Reshaping a nanobody against a Bacillales receiver domain

The target was a cyclic-phosphate processing Receiver domain-containing protein from Bacillales, possibly a single domain of it.

Target sequence: MEQRNIFLDDVRPSPDDHILVTTAEDCMLLLKENLPVYHLSLDHDLGSKHTNGFEVVLFLLKNKTFPKRITIHSANAPAGKKMYNHLIDAKRAGVLPAHVKVFHRPLPIRFP

Starting nanobody (VHH): QVQLVESGGGLVQPGGSLRLSCAASGFTFSEHAMIWVRQAPGKGPEWIAYIFEDVPIFRDDSTKGRFTISRDNAKNTLYLQMTSLKPEDTALYYCARGGGHRGPFAYRGPGTQVTVSS

Backbone model:
């Protein structure tokens, strides 16, 4: 079956071969579909007072929906590190499967 | 120094209820995920329930409908409310903190025994 890559960011364009979603809600709707997700890349700050990328992390764990690779790409270093550390803690506890790779890759804050 | 101390275990009949508590000290409780783990005789440890940011996560559906995990950050206390207890729930129950490089078992309490028997 085809695999999908998802990029959650309300400002930046997605990388090639990624589906761009701009809200946590739309990201979670895609994750509920039965198609496998290979790579999920998450921002934290999404322009909403009510939801952010951290809600997607909680959704993954609660619904046991695990992409093979998860990247935290947020330029918000404290929030991004919190998301990353939470996933690593979950992995070490066995809550997140051992085969799921987790990366913290903050994007550079540069604009032309 | 991290300390976790569990209480509330005991002997209970099938169908009964117990409320376990885990008192925490020596770290900023609210900043860490907390986990309940059980170990039945002759078996390895099994995580049951995990809580972060007041969002509970259960290992499987068999305990999800019967057990409730909660935390009180003002009291530095983690709770496990167990209902409809079954003989297979018999185990040593302990709480653990996330964030250890050796996993949650490096930052755990000594546990409280739960025995479900008629």
């Amino acid at each position: 079956m085809e695999q999908r890559n998802i990029f959650l960011d309300d400002v930046r364009p997605s990388p090639d071969d990624h589906i761009l979603v701009t809200t946590a809600e739309d990201c979670m709707l895609l994750l509920k579909e039965n198609l496998p997700v290979y790579h999920l890349s998450l921002d934290h700050d999404l322009g909403s007072k009510h939801t952010n990328g951290f809600e997607v992390v909680l959704f993954l764990l609660k619904n046991k929906t695990f992409p093979k690779r998860i990247t935290i790409h947020s330029a918000n270093a404290p929030a991004g590190k919190k998301m990353y550390n939470h996933l690593i803690d979950a992995k070490r506890a066995g809550v997140l499967p051992a085969h799921v790779k987790v990366f913290h890759r903050p994007l550079p804050i540069r604009f032309p | 120094q991290v300390q976790l101390v569990e209480s509330g275990g005991g002997l209970v009949q099938p169908g009964g209820s117990l409320r376990l508590s885990c008192a925490a000290s020596g770290f900023t409780f609210s900043e860490h995920a907390m986990i309940w783990v059980r170990q039945a005789p002759g078996k390895g440890p099994e995580w049951i329930a995990y809580i972060f940011e007041d969002v509970p996560i259960f290992r499987d559906d068999s305990t999800k409908g019967r057990f409730t995990i909660s935390r009180d950050n003002a009291k530095n206390t983690l709770y496990l409310q167990m209902t409809s207890l079954k003989p297979e729930d018999t185990a040593l129950y302990y709480c653990a903190r996330g964030g250890g490089h050796r996993g949650p078992f490096a930052y755990r309490g000594p546990g409280t025994q739960v025995t479900v028997s008629s």

The target site comprised two helical stretches, one bearing Phe54, Leu58, Leu61 and Lys62, the other Lys82, His86, Asp89, Ala90, Arg92 and Ala93, with Lys64, Gly94 and Val95 in adjoining loops. Every structure and effect on binding described here was computed, not measured. Numbering is sequential along each chain rather than by an antibody scheme. All mutations lay in the binder's complementarity-determining regions (CDRs), and each trial was compared with the working design, the best so far.

Trial 1. Ala33→Gln in CDR1 added a longer polar side chain, while Phe52→Leu in CDR2 removed an aromatic ring. The starting design could not be placed reliably on the target, so none of its residues had known contacts. The pair was a predicted loss for binding. Placement stayed uncertain, and neither mutation could be blamed individually.

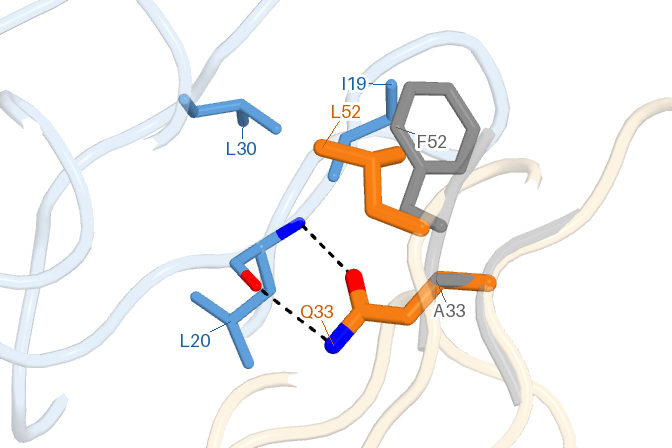
Ala33→Gln and Phe52→Leu near target Ile19, Leu20 and Leu30, with the old binder overlaid on the new pose (old side chains gray, new ones orange, target residues blue). Here and below, any dashes link polar atoms that lie close in one sampled model; the discussion ignores those that don't recur across predictions.

Trial 2. Gly98→Asn and Pro104→Glu brought polar side chains into CDR3. With both in the binder, predicted affinity for the target fell. Replacing glycine and proline can alter a loop's shape, but no trustworthy complex emerged to explain the result.

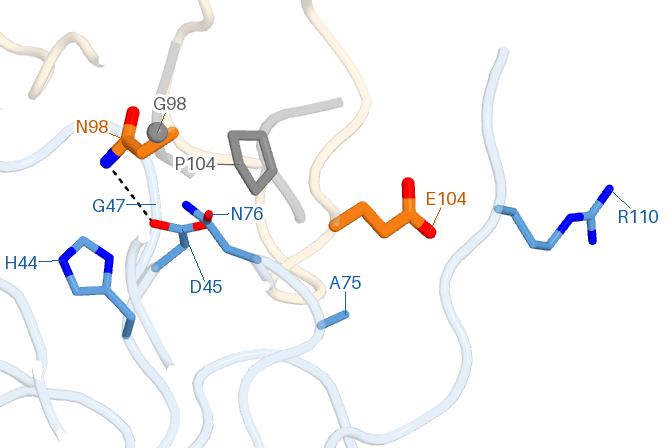
Gly98→Asn and Pro104→Glu near target His44, Asp45 and Asn76, with the old binder overlaid on the new pose.

Trial 3. Tyr50→Asn and Val55→Tyr removed one aromatic ring from CDR2 and added another. Relative to the working design, they made the modelled interaction weaker. The binding geometry remained unresolved, as did each mutation's share of the loss.

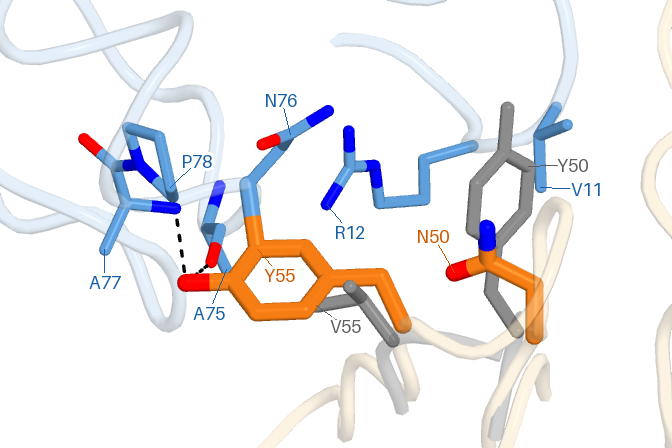
Tyr50→Asn and Val55→Tyr near target Val11, Arg12 and Asn76, with the old binder overlaid on the new pose.

Trial 4. Gly99→Tyr and Gly103→Ile put bulky side chains at two flexible CDR3 positions. The nanobody was predicted to become a looser binder. The loop may have lacked room for them, though the model was too uncertain to show this.

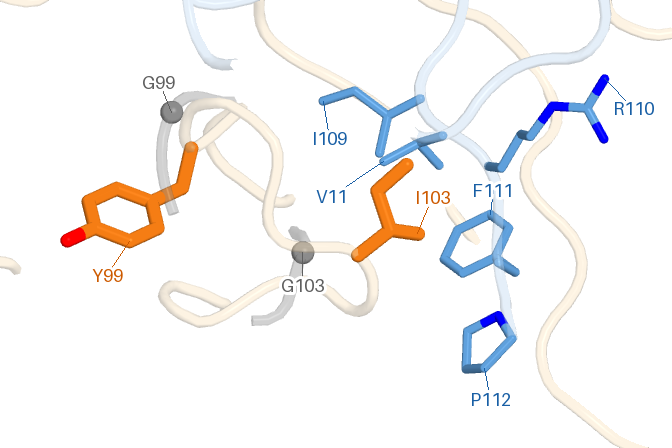
Gly99→Tyr and Gly103→Ile near target Ile109, Arg110 and Phe111, with the old binder overlaid on the new pose.

Trial 5. Arg59→Leu exchanged a positive CDR2 side chain for a hydrophobic one. Set against the working design, the variant was computed to be a weaker binder. No dependable contacts were available to explain why.

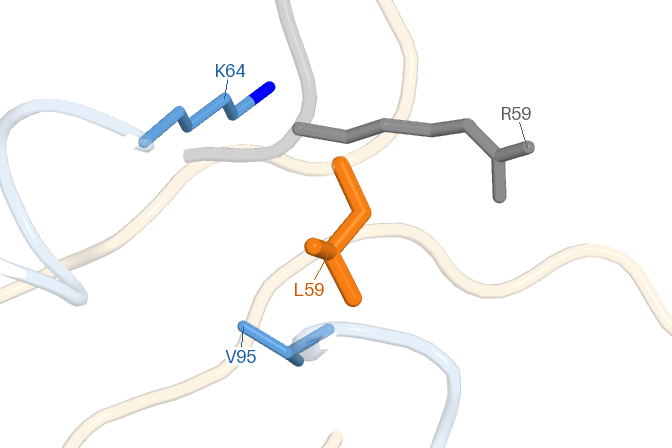
Arg59→Leu near target Lys64 and Val95.

Trial 6. Ile57→Glu placed a negative charge at a hydrophobic CDR2 position. Adding it to the binder was expected to make binding weaker. Losing nonpolar surface was a plausible cause, but the pose was again unsettled. The starting sequence remained the working design.

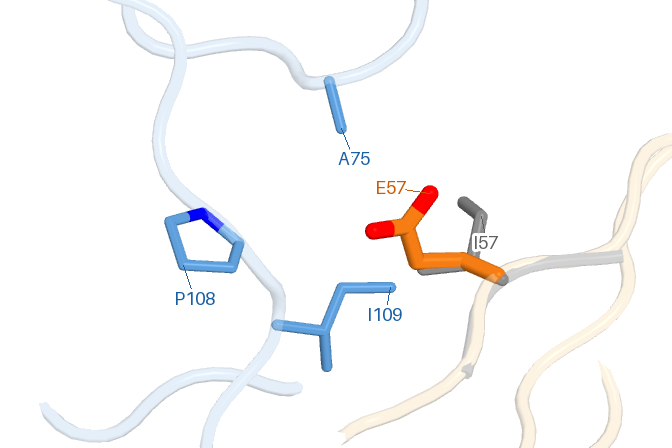
Ile57→Glu near target Ala75, Pro108 and Ile109, with the old binder overlaid on the new pose.

Trial 7. Gly98→Pro in CDR3 replaced the most flexible residue with the most constrained. It was a large predicted gain for binding and was carried forward. The binder now took a well-defined pose, with Pro98 resting against target Asp89 and Ala93. Proline probably reduced the cost of ordering the loop while offering a compact nonpolar surface to the helix. Asparagine, tried here in trial 2, would have done less of both.

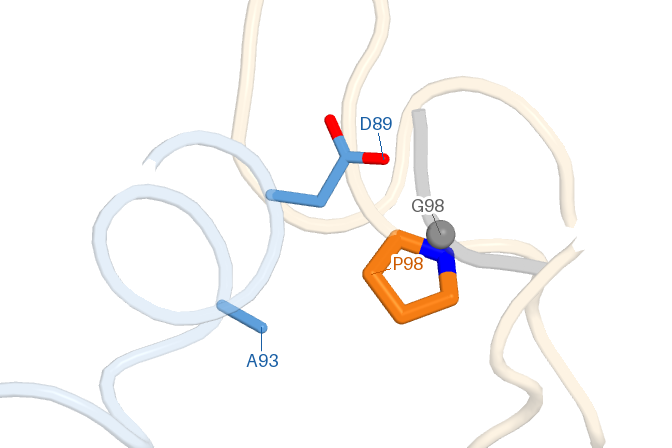
Gly98→Pro near target Asp89 and Ala93.

Trial 8. Phe58→Ile changed a CDR2 residue that made a backbone hydrogen bond to target Lys64. With isoleucine in place, predicted affinity fell. The bond survived, and binder Pro104 gained contact with target Arg92, so the contacts did not explain the loss.

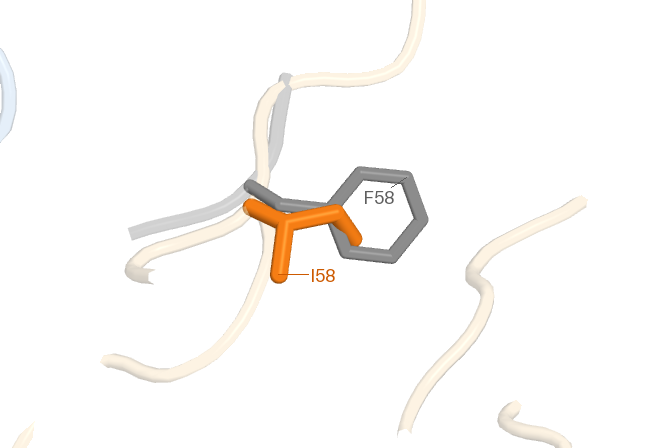
Phe58→Ile, with no target residue close enough to draw.

Trial 9. Ile35→Arg altered a CDR1 residue that only grazed target Ala93 and Val95. It made the modelled interaction much weaker than the working design's. The binder no longer had a reliable pose. A long, charged side chain probably could neither fit nor stay hydrated beside this nonpolar patch, a reminder that light contact need not mean spare room.

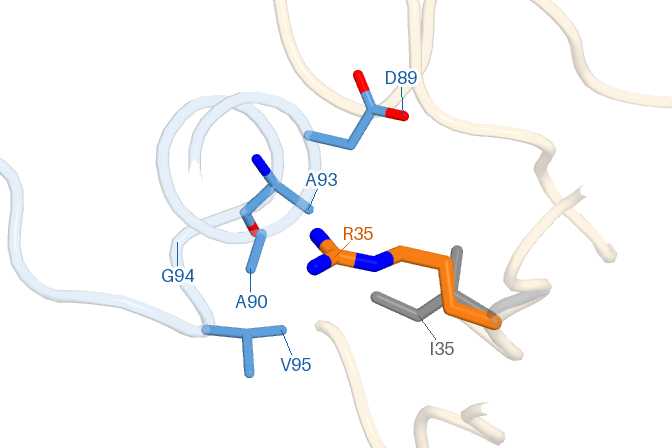
Ile35→Arg near target Ala93, Gly94 and Val95, with the variant overlaid on the earlier pose.

Trial 10. Pro98→Val and His101→Gly changed CDR3, where the proline lay against target Asp89 and Ala93 and the histidine brushed Arg92. Together they gave a tighter predicted binder, and both were kept. Val98 retained only the Asp89 contact, Gly101 had no lasting partner, and binder Gly100 lost a backbone hydrogen bond to target Arg92. These losses did not account for the gain. Branched valine may have preserved some of proline's stiffening, but neither mutation was tested alone.

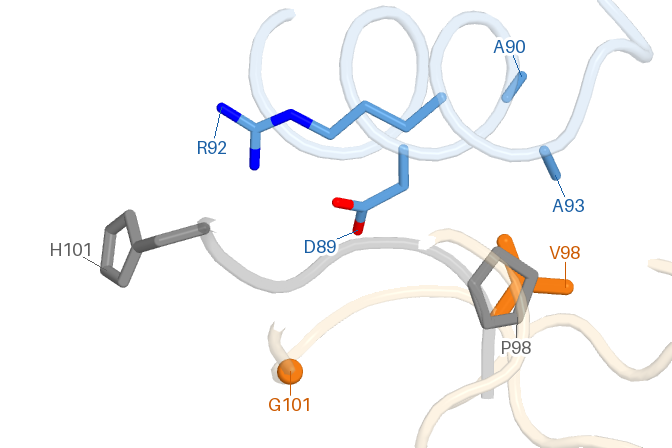
Pro98→Val and His101→Gly near target Asp89, Arg92 and Ala93.

Trial 11. Arg59→Asp reversed the charge of a residue in marginal contact with target Lys64. The variant was a weaker predicted binder than the working design. Although opposite charges attract, Asp59 made no consistent target contact, perhaps being too short to reach the lysine.

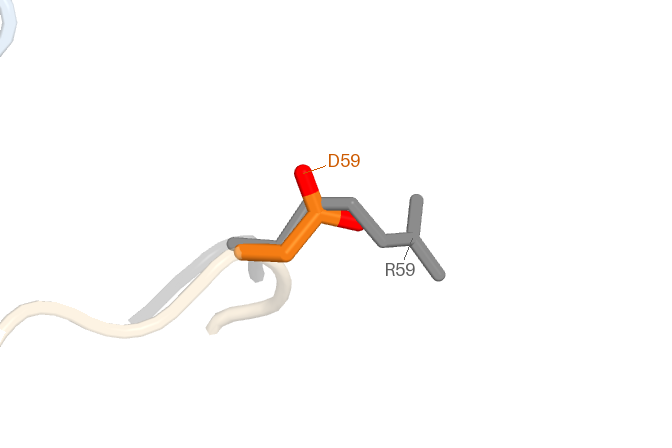
Arg59→Asp, with no target residue close enough to draw.

Trial 12. Pro56→Tyr in CDR2 and Gly99→Met in CDR3 enlarged residues that lightly touched target Lys62 and Asp89, respectively. Adding them was expected to make binding far weaker. The complex could no longer be modelled with confidence. Crowding at position 99 would fit both this result and trial 4, but each involved a second mutation.

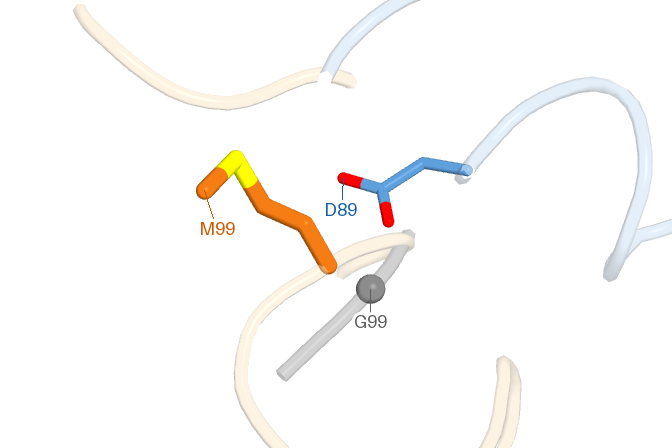
Gly99→Met near target Asp89.

Trial 13. Tyr50→Met replaced a CDR2 ring that leaned on target Val95. It was a large predicted loss for binding. Met50 reached both Ala93 and Val95, but binder Phe52 shifted from target Phe54 and Leu58 to Leu61 and Ala90, while binder Glu53 met Phe54. The rigid ring may have held CDR2 in register across the helices, something neither flexible methionine nor the small asparagine of trial 3 would readily do.

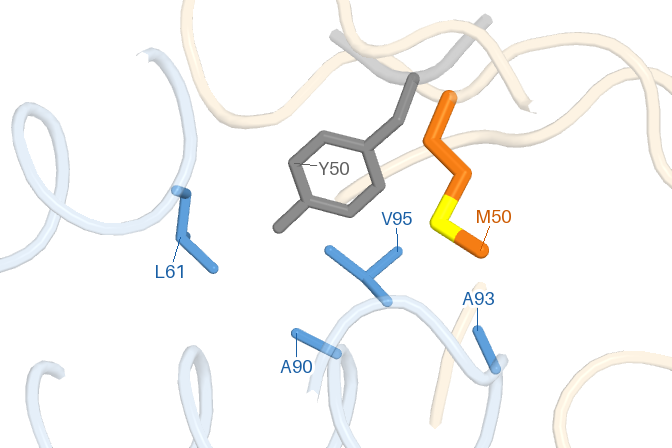
Tyr50→Met near target Leu61, Ala90, Ala93 and Val95.

Trial 14. Arg59→His put a shorter, mostly neutral side chain where arginine skimmed target Lys64. With histidine in the binder, computed affinity fell. The slight contact persisted, leaving the loss unexplained. Since leucine and aspartate also fared worse, arginine may have contributed through its charge or by supporting the binder's own structure.

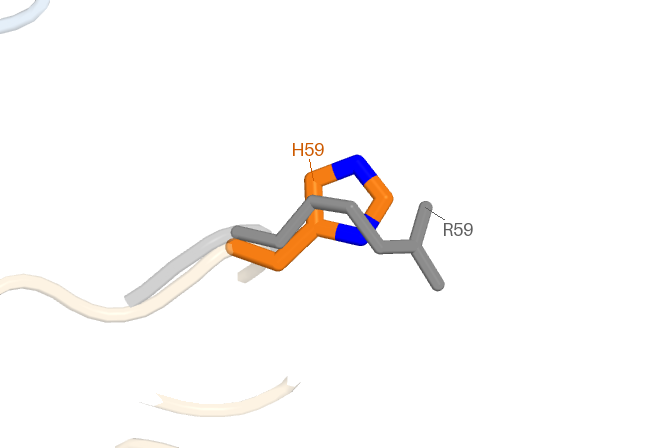
Arg59→His, with no target residue close enough to draw.

Trial 15. Phe52→Leu, this time alone, trimmed a side chain nestled against target Phe54, Leu58 and His86. It made the predicted interaction stronger and joined the working design. Leu52 kept those partners, binder Glu53 gained contact with target Phe54, and binder Val55 replaced Ile57 against target Lys62. The smaller hydrophobe probably let CDR2 settle more snugly. In trial 1, any such benefit may have been masked by Gln33 or by the different CDR3.

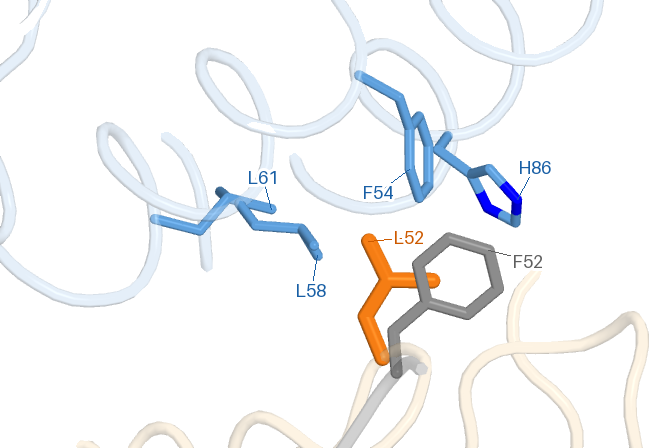
Phe52→Leu near target Phe54, Leu58, Leu61 and His86.

Trial 16. Glu53→Trp and Arg59→Glu changed CDR2, where Glu53 lay along target Phe54 and Leu58 and Arg59 just reached Lys64. Set against the working design, this variant was predicted to be a much weaker binder. Its placement became uncertain. Tryptophan may have been too bulky despite its hydrophobic neighbours, but every earlier replacement of Arg59 had also hurt, so the causes could not be separated.

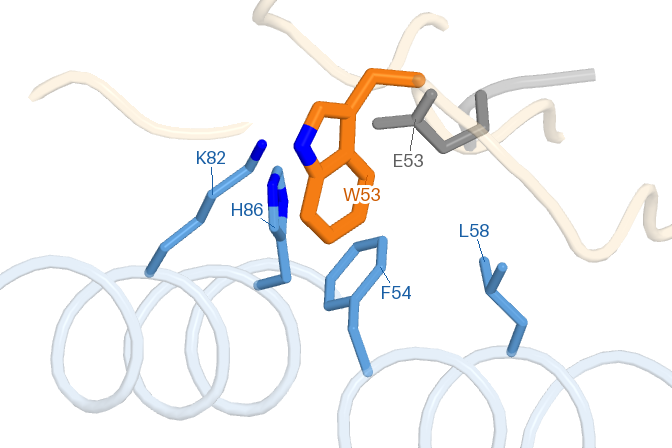
Glu53→Trp near target Phe54, Leu58, Lys82 and His86, with the variant overlaid on the earlier pose.

Trial 17. Pro56→Glu changed a residue that grazed target Lys62, and Val98→Pro changed one that sat against target Asp89. Adding the pair was expected to make binding tighter, and both were kept. Glu56 formed a backbone hydrogen bond to Lys62, Pro98 stayed against Asp89, and binder Tyr50 gained contact with target Ala90. Replacing Pro56 freed a backbone amide and put a negative charge near a lysine, either of which might have helped, although neither mutation could be credited alone.

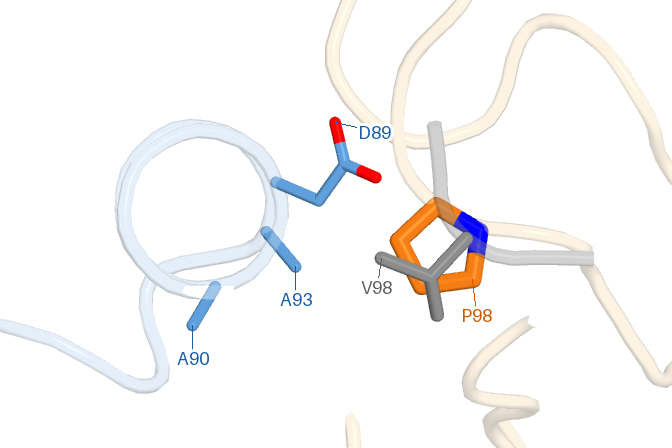
Val98→Pro near target Asp89, Ala90 and Ala93.

The design from trial 17 was the best overall. It differed from the start by Phe52→Leu, Pro56→Glu, Gly98→Pro and His101→Gly, and was predicted to bind far better, with a confidently modelled interface.

Final nanobody: QVQLVESGGGLVQPGGSLRLSCAASGFTFSEHAMIWVRQAPGKGPEWIAYILEDVEIFRDDSTKGRFTISRDNAKNTLYLQMTSLKPEDTALYYCARPGGGRGPFAYRGPGTQVTVSS

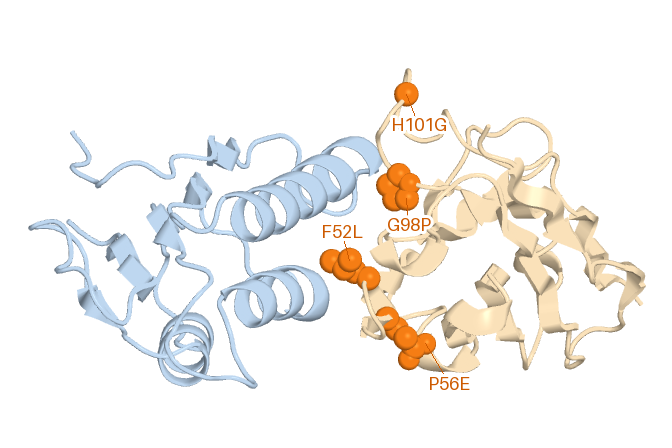
The final complex, with the target pale blue, the binder pale orange and side chains that differ from the start as orange spheres.

For this target, the predictions favored an interface carried mainly by CDR2, with hydrophobic side chains sized to fit the helices. Leucine was preferred to phenylalanine at binder position 52, against target Phe54, Leu58 and His86, and tyrosine to methionine at 50, against Ala90 and Val95. Around them, binder Val55 met target Leu58 and Lys62, Ile57 met Leu61, Glu53 met Phe54, and framework Trp47 covered Val95. Binder Glu56 and Phe58 added backbone hydrogen bonds to target Lys62 and Lys64. In CDR3, the predictions favored a compact, conformationally restricted residue at 98 against target Asp89, with proline far ahead of glycine and valine also workable.

They also favored keeping binder Phe58 and Arg59, for reasons the contacts did not reveal. They argued against arginine at 35, glutamate at 57 and loss of the ring at 50. Bulky residues at 53, 56, 99 and 103 looked risky too, though that evidence came only from paired mutations.